# Fitting a nanobody to a charged and oily patch on DnaA

How does a binder cover oily side chains when they sit among charged ones? Burying the former is favorable, but burying the latter without a partner is costly. That was the problem posed by a largely helical site on a DnaA C-terminal domain-containing protein from Sphingomonadaceae, where methionines and other hydrophobic residues lie beside carboxylates and arginine. All structures and binding changes here are a computer's predictions, not laboratory observations.

Target: MDDLFPTQQIDRYASPQSLAEVTRAPVEVCKLIFEMGGCREGVEIIRSNARDMIVCEQRHAISWVARNYIGATFEQIGRALNLDHSVIVRSYARARLLRKMDPDFVDMSDRLSASVRRGTVQRTAARRGRL

Starting nanobody: QVQLVESGGGLVQAGGSLRLSCAASRRTRYFKSMAWFRQAPGKEREFVAKIGWNDGSTTYGDSVKGRFTISRDKGKNTVYLQMDSLKPEDTAVYYCAAALLASETYEEEDYDYWGQGTQVTVSS

Here is the predicted structure of the unmutated complex.
């Protein structure tokens, strides 16, 4: 017991692992959020009620990648993004529509999916134009 | 399609200054940041500076802090690198890069678009 700290010492925005622990979401989904947000403030905005078009589109991309490349359930994605799973269902559908209509969204969501396949170990290797 | 084109390189004496430019043919709404890297012959590509496109935040490599300034002109889709107090050690090909995800401070694999490079030569 002396070697354990109270839960309130866990900063959920310190790392993808901290967020995964607090939310009970897969760490791989939390990594997507950190890849998109970059810093504490960016991650906080993605998980907030912000309705900015670009932030919403980032959530759509995260939802689509998490479902297709991680295999996370809509409920797990919702815990990671701080949204109800019904919202995630709509975000997933929106991402599919954007991918049909918007080459810039395709580029962004493809880059995000590539980050899942590369992992930290693979990020130290040279990118051979495979992205 | 996005293309980055660097310009402004050349030959300059030590202690001198140069200003590099990098123009993007277009910028998607998802650009998070733009950066400069450099590569001297026989060496690995080295991070020089980056700028957050929307917030203007900047980060510099240790070897250039205080001497180089990155800036951008959002209306021209252009990023600049003002290089002052140049040293022979600054001799390299300078590359412009842009990222679609939140930027990493020093890793070239986090950048998605690259220019062809412009040569900077600092004579002693």
């Amino acid at each position: 017991m002396d070697d354990l700290f109270p839960t309130q010492q866990i900063d959920r925005y310190a790392s993808p692992q901290s967020l995964a622990e607090v939310t009970r979401a897969p760490v791989e989904v939390c990594k997507l959020i950190f890849e998109m947000g970059g810093c504490r403030e960016g991650v906080e905005i993605i998980r907030s009620n912000a309705r900015d078009m670009i932030v919403c589109e980032q959530r759509h991309a995260i939802s689509w990648v998490a479902r297709n490349y991680i295999g996370a359930t809509f409920e797990q994605i919702g815990r990671a993004l701080n949204l109800d799973h019904s919202v995630i269902v709509r975000s997933y559908a929106r991402a599919r529509l954007l991918r049909k209509m918007d080459p810039d969204f395709v580029d962004m969501s493809d880059r995000l999916s590539a980050s899942v396949r590369r992992g930290t170990v693979q990020r130290t290797a040279a990118r051979r134009g495979r992205l | 399609q996005v293309q980055l084109v660097e310009s402004g390189g050349g030959l300059v004496q030590a202690g001198g200054s140069l200003r590099l430019s990098c123009a993007a043919s277009r910028r998607t709404r998802y650009f998070k940041s733009m950066a400069w890297f450099r590569q001297a012959p026989g060496k690995e590509r080295e991070f020089v500076a980056k700028i957050g496109w929307n917030d203007g935040s900047t980060t510099y490599g240790d070897s250039v802090k205080g001497r180089f300034t990155i800036s951008r002109d959002k209306g021209k889709n252009t990023v600049y690198l003002q290089m002052d107090s140049l040293k022979p050690e600054d001799t390299a090909v300078y590359y412009c890069a842009a990222a679609l995800l939140a930027s990493e401070t020093y890793e070239e694999e986090d950048y998605d678009y690259w220019g062809q490079g412009t040569q900077v030569t600092v004579s002693s």

Numbering runs sequentially along each chain, without an antibody scheme. Each mutant was built on and compared with the best design so far, called the reference.

## Y30K, L101D and D110T

My read on this mutant was a large predicted loss in affinity, with no reliable binding pose. In the reference, Y30 of CDR1 lay against target D104, F105 and M108 and hydrogen-bonded to E57, while L101 of CDR3 nestled among target E35, M36, R111 and L112. Binder D110 only grazed the target. Putting charges into two partly oily spots probably did the damage, though the changes were not separated.

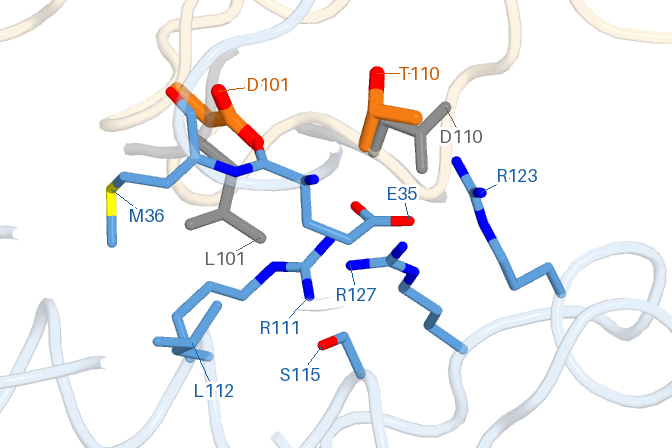
L101D and D110T overlaid on the reference pose near target E35, M36, R111 and L112, with old side chains gray, new ones orange and target residues blue. In every panel, a dashed line is a polar contact in that particular model; the text counts only contacts that most of the models share.

## R29K and K32R

Predicted engagement of the target persisted essentially unchanged, so the reference stayed. In CDR1, K29 reproduced arginine's salt bridges to target E57 and D102 and its contact with I54, suggesting that either long cation could serve. R32 added a hydrogen bond to the target's M36 backbone, to no evident net benefit.

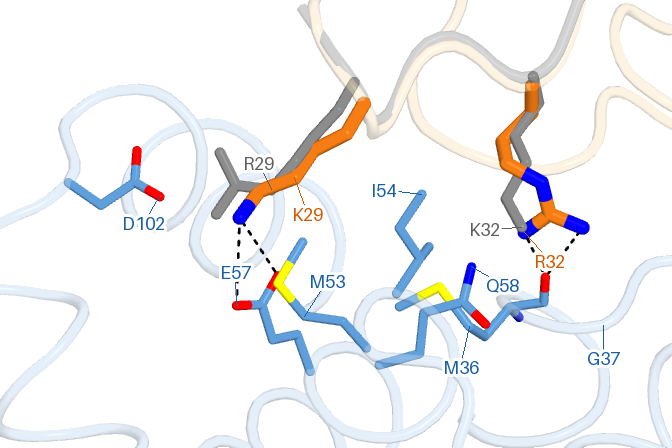
R29K and K32R beside target M36, I54, E57 and D102.

## T28K, A102D and D112W

Compared with the reference, this binder showed a steep loss of predicted affinity, and its pose was uncertain. T28 had touched target D104, A102 had made a backbone hydrogen bond with target E35, and D112 had formed a salt bridge with target R111. An aspartate so near E35 could have been repelled, but any of the three changes might be responsible.

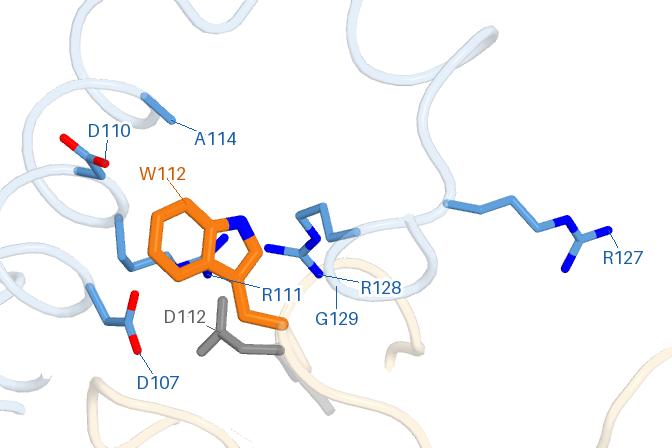
D112W near target D107 and R111.

## L101Y and D110L

I read this pair as a probable large loss in affinity, and no dependable complex emerged. Tyrosine may have been too bulky for leucine's place between target M36 and L112. Binder position 110 had little contact to lose, which makes L101Y the likelier, though unproven, cause.

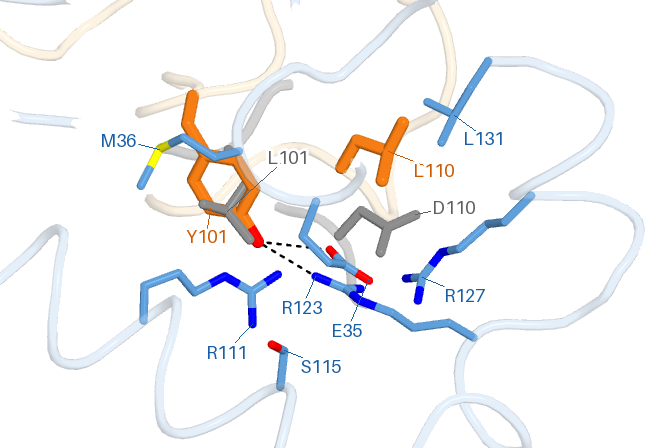
L101Y and D110L with target E35, M36 and R111.

## Y30D

Modelled engagement waned sharply, leaving no trustworthy pose. This single change removed the ring that covered target F105 and M108 and put a carboxylate near target E57 and D104. Lost packing and charge repulsion plausibly acted together.

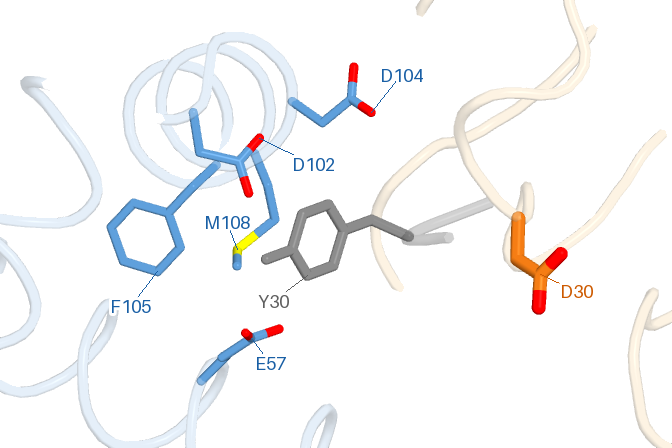
Y30D overlaid on the reference pose among target E57, D104, F105 and M108.

## E109L and Y111Q

Against the reference, this mutant lost predicted affinity. In CDR3, E109 had rested against target R123, whereas leucine only brushed target R111. Losing an acid beside an arginine may have mattered. Binder position 111 made no lasting contact as either residue, so any effect there was probably indirect.

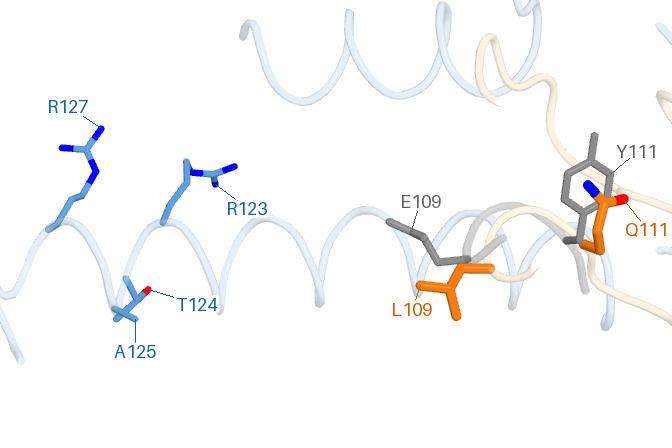
E109L and Y111Q near target R123 and R127.

## T28K and L100W

My read here was a heavy predicted loss in affinity, without a credible pose. L100 in CDR3 had fitted against target D107 and R111, where tryptophan may have been too large. Lysine at 28 might seem suited to target D104, but it had also appeared in an earlier mutant that fared badly, so neither change could be cleared.

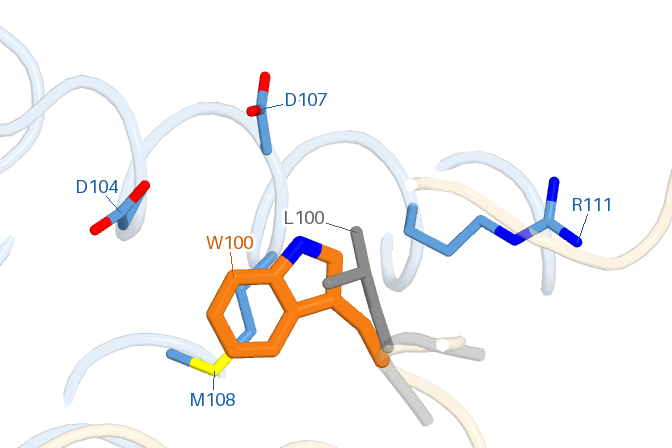
L100W beside target D104, D107, M108 and R111.

## R26E and R29N

Computed engagement fell away steeply, and the binder could not be placed reliably. The two CDR1 arginines had formed salt bridges, R26 with target D104 and R29 with target E57 and D102. Reversing one charge and removing the other probably left the loop poorly matched to this acidic cluster.

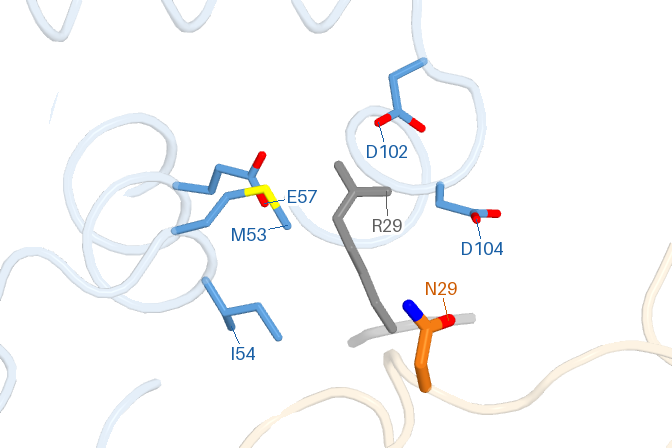
R29N overlaid on the reference pose near target I54, E57 and D102.

## Y30R, L100D and D112Q

Relative to the reference, this binder showed a large predicted loss of affinity and no settled pose. It gave up the ring over target F105 and M108, placed an acid beside target D107 and removed the charge paired with target R111. Arginine's appeal to the nearby acids apparently could not offset the combined cost.

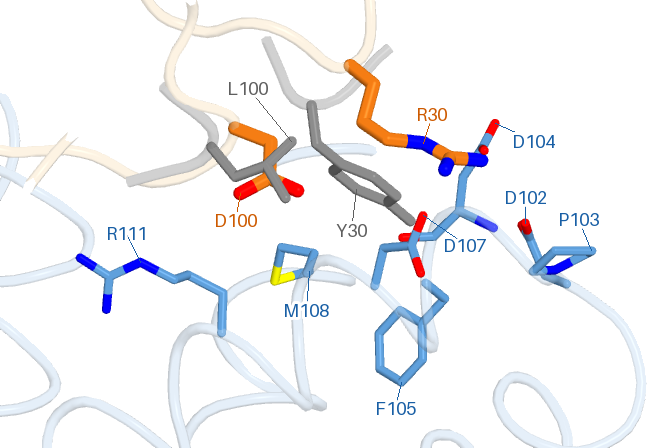
Y30R and L100D overlaid on the reference pose by target D104, F105, D107 and M108.

## T28N and D110S

I read this pair as a probable gain in affinity, and it became the reference. Where threonine had only touched target D104, the N28 amide also hydrogen-bonded to it. S110 remained marginal to the interface. Elsewhere, binder R29 gained a backbone hydrogen bond to D104, and binder S103 one to target E35. N28 offers the more direct explanation, but it was not tested alone.

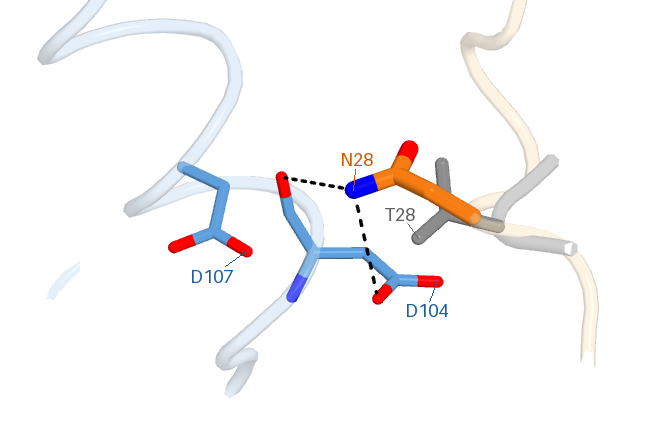
T28N beside target D104 and D107.

## S103W

Predicted engagement waned with this CDR3 change. Tryptophan lay against target F34 and E35 but gave up serine's hydrogen bond to E35. A small hydroxyl partner for that glutamate was apparently worth more than extra hydrophobic surface.

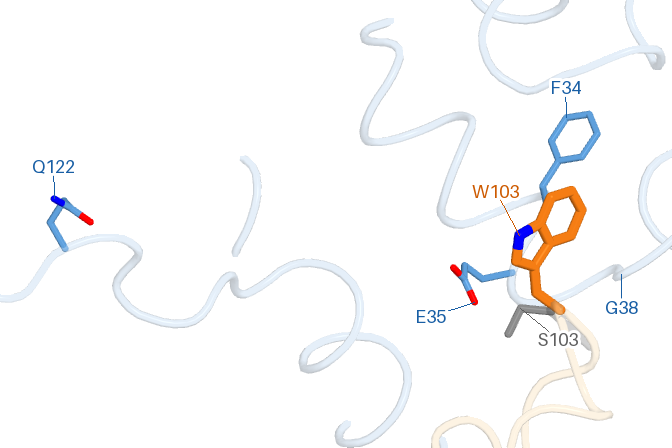
S103W near target F34 and E35.

## F31L, K32A and N54D

Compared with the reference, this mutant gained predicted affinity and was carried forward. Neither position 31 in CDR1 nor 54 in CDR2 held a steady target contact before or after, and alanine dropped K32's contacts with target M36. Binder R29 also slipped off target I54. However, binder L100 reached target M108, and A102 added a backbone hydrogen bond with M36. Perhaps CDR3 seated better, though the contacts do not show which change allowed it.

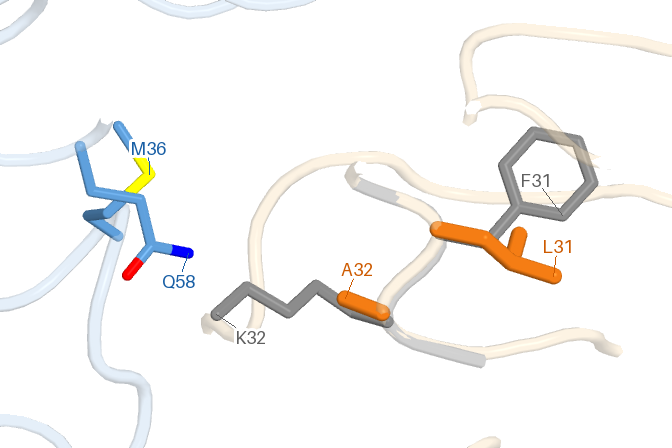
K32A and F31L near target M36 and Q58.

## N28H, L100M and E104V

My read on these changes was a predicted loss in affinity. Histidine still touched target D104 but lacked asparagine's hydrogen bond. Methionine kept leucine's contacts with target D107 and M108, while valine at binder position 104 lost a faint one with target G38. Binder A102 also lost its backbone bond to M36, so a thinner hydrogen-bond network is a reasonable explanation.

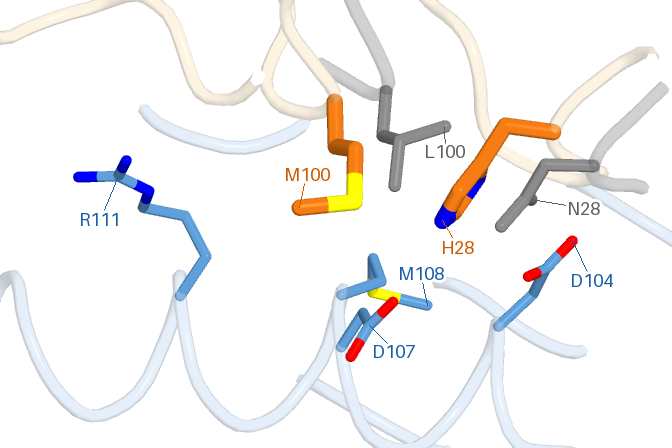
L100M and N28H with target D104, D107 and M108.

## Y30F, L101R and Y111I

Modelled engagement dropped sharply. Phenylalanine preserved the ring's packing but had no hydroxyl for target E57. R101 formed a salt bridge with target E35 while abandoning M36, R111 and L112, and I111 lost a backbone hydrogen bond to target R111. Binder A102 and S103 lost their hydrogen bonds too. New salt bridges, including one from binder R29 to target D104, seemingly could not repay the loosening of CDR3.

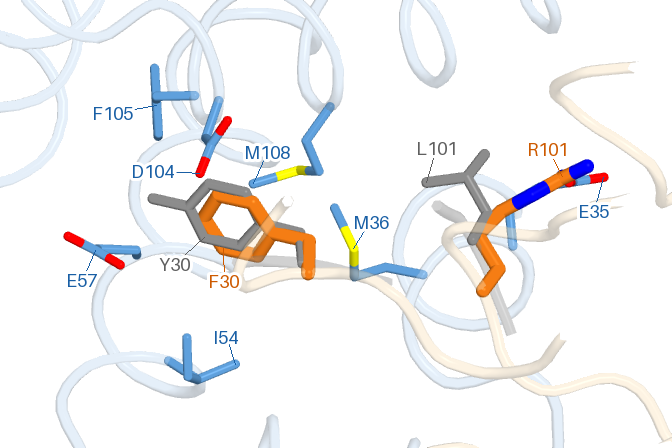
Y30F and L101R among target E35, M36, E57, F105 and M108.

## D112I

Against the reference, this binder showed a gain in predicted affinity and took its place. Isoleucine gave up the salt bridge to target R111 but lay against both R111 and D107. Binder N28 added a hydrogen bond to the D104 backbone, and R29 regained target I54. Aspartate may have been an awkward neighbor for D107, whereas isoleucine could cover the carbon portions of both charged residues.

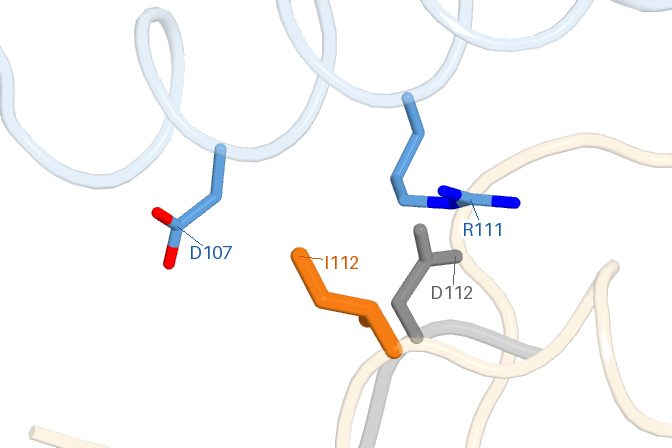
D112I beside target D107 and R111.

## Y113E

I read this one as a probable loss in affinity. Tyrosine at the end of CDR3 had both touched and hydrogen-bonded to target D107, while glutamate, likely repelled, held no steady contact. Binder I112 also lost D107, and N28 lost its bond to the D104 backbone.

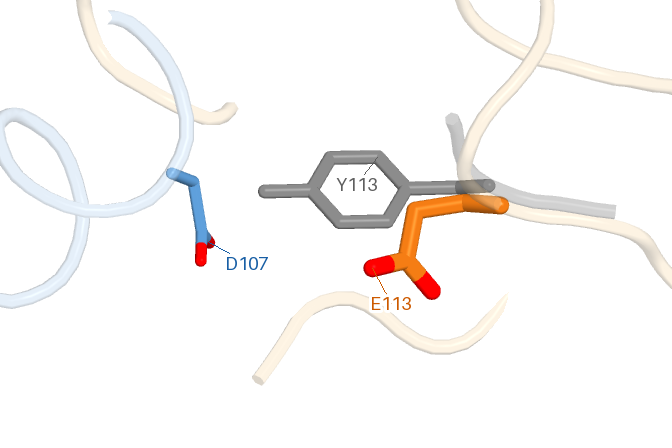
Y113E near target D107.

## Y30L

Predicted engagement waned severely, with no convincing pose. Leucine kept a hydrophobic side chain here, but presumably could not match tyrosine's spread across target I54, F105 and M108, and it could not hydrogen-bond to E57. Oiliness alone appeared insufficient.

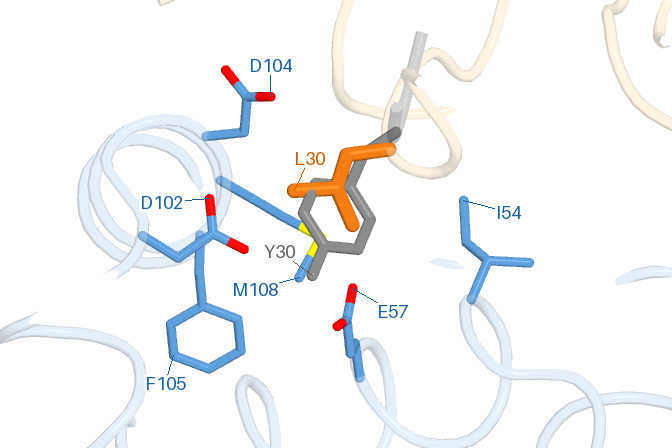
Y30L among target I54, E57, F105 and M108.

## What the predictions favor at this site

The best design was the D112I mutant, which also carried T28N, F31L, K32A, N54D and D110S. It was predicted to bind far better than the start, with a confidently modelled interface.

Final nanobody: QVQLVESGGGLVQAGGSLRLSCAASRRNRYLASMAWFRQAPGKEREFVAKIGWDDGSTTYGDSVKGRFTISRDKGKNTVYLQMDSLKPEDTAVYYCAAALLASETYEEESYIYWGQGTQVTVSS

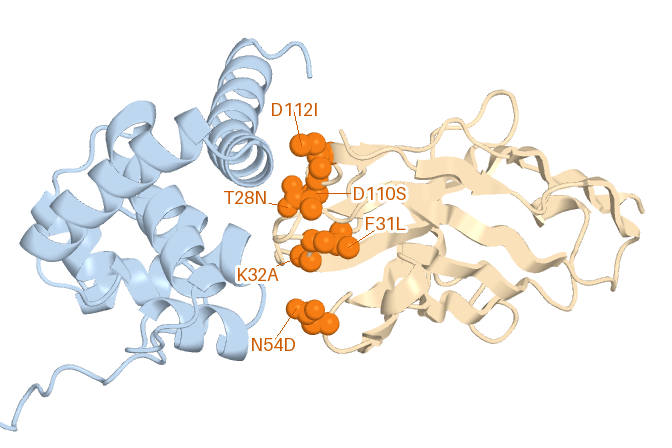
The whole final complex, with the target pale blue, the binder pale orange and side chains that differ from the start as orange spheres.

In CDR1, the predictions favor positive charges at 26 and 29, with lysine apparently acceptable at 29, facing target E57, D102 and D104. They favor asparagine at 28 as a hydrogen-bond partner for D104, and tyrosine at 30 to cover F105 and M108 while reaching E57. Every mutant that replaced this tyrosine fared much worse, although only aspartate and leucine were tried alone.

In CDR3, they favor leucines at 100 and 101 against the target's M108, M36 and L112, then a small A102 and S103 hydrogen-bonding along E35 and M36. The evidence for 100 to 102 comes from combined changes. Isoleucine at 112 and tyrosine at 113 suit the surface around target D107 and R111.

The predictions argue against acids facing the target's carboxylates, charges in place of the leucines, and extra bulk at 100, 101 or 103. A salt bridge was not automatically an asset: the preferred side chains covered nonpolar surface while leaving nearby acids with partners.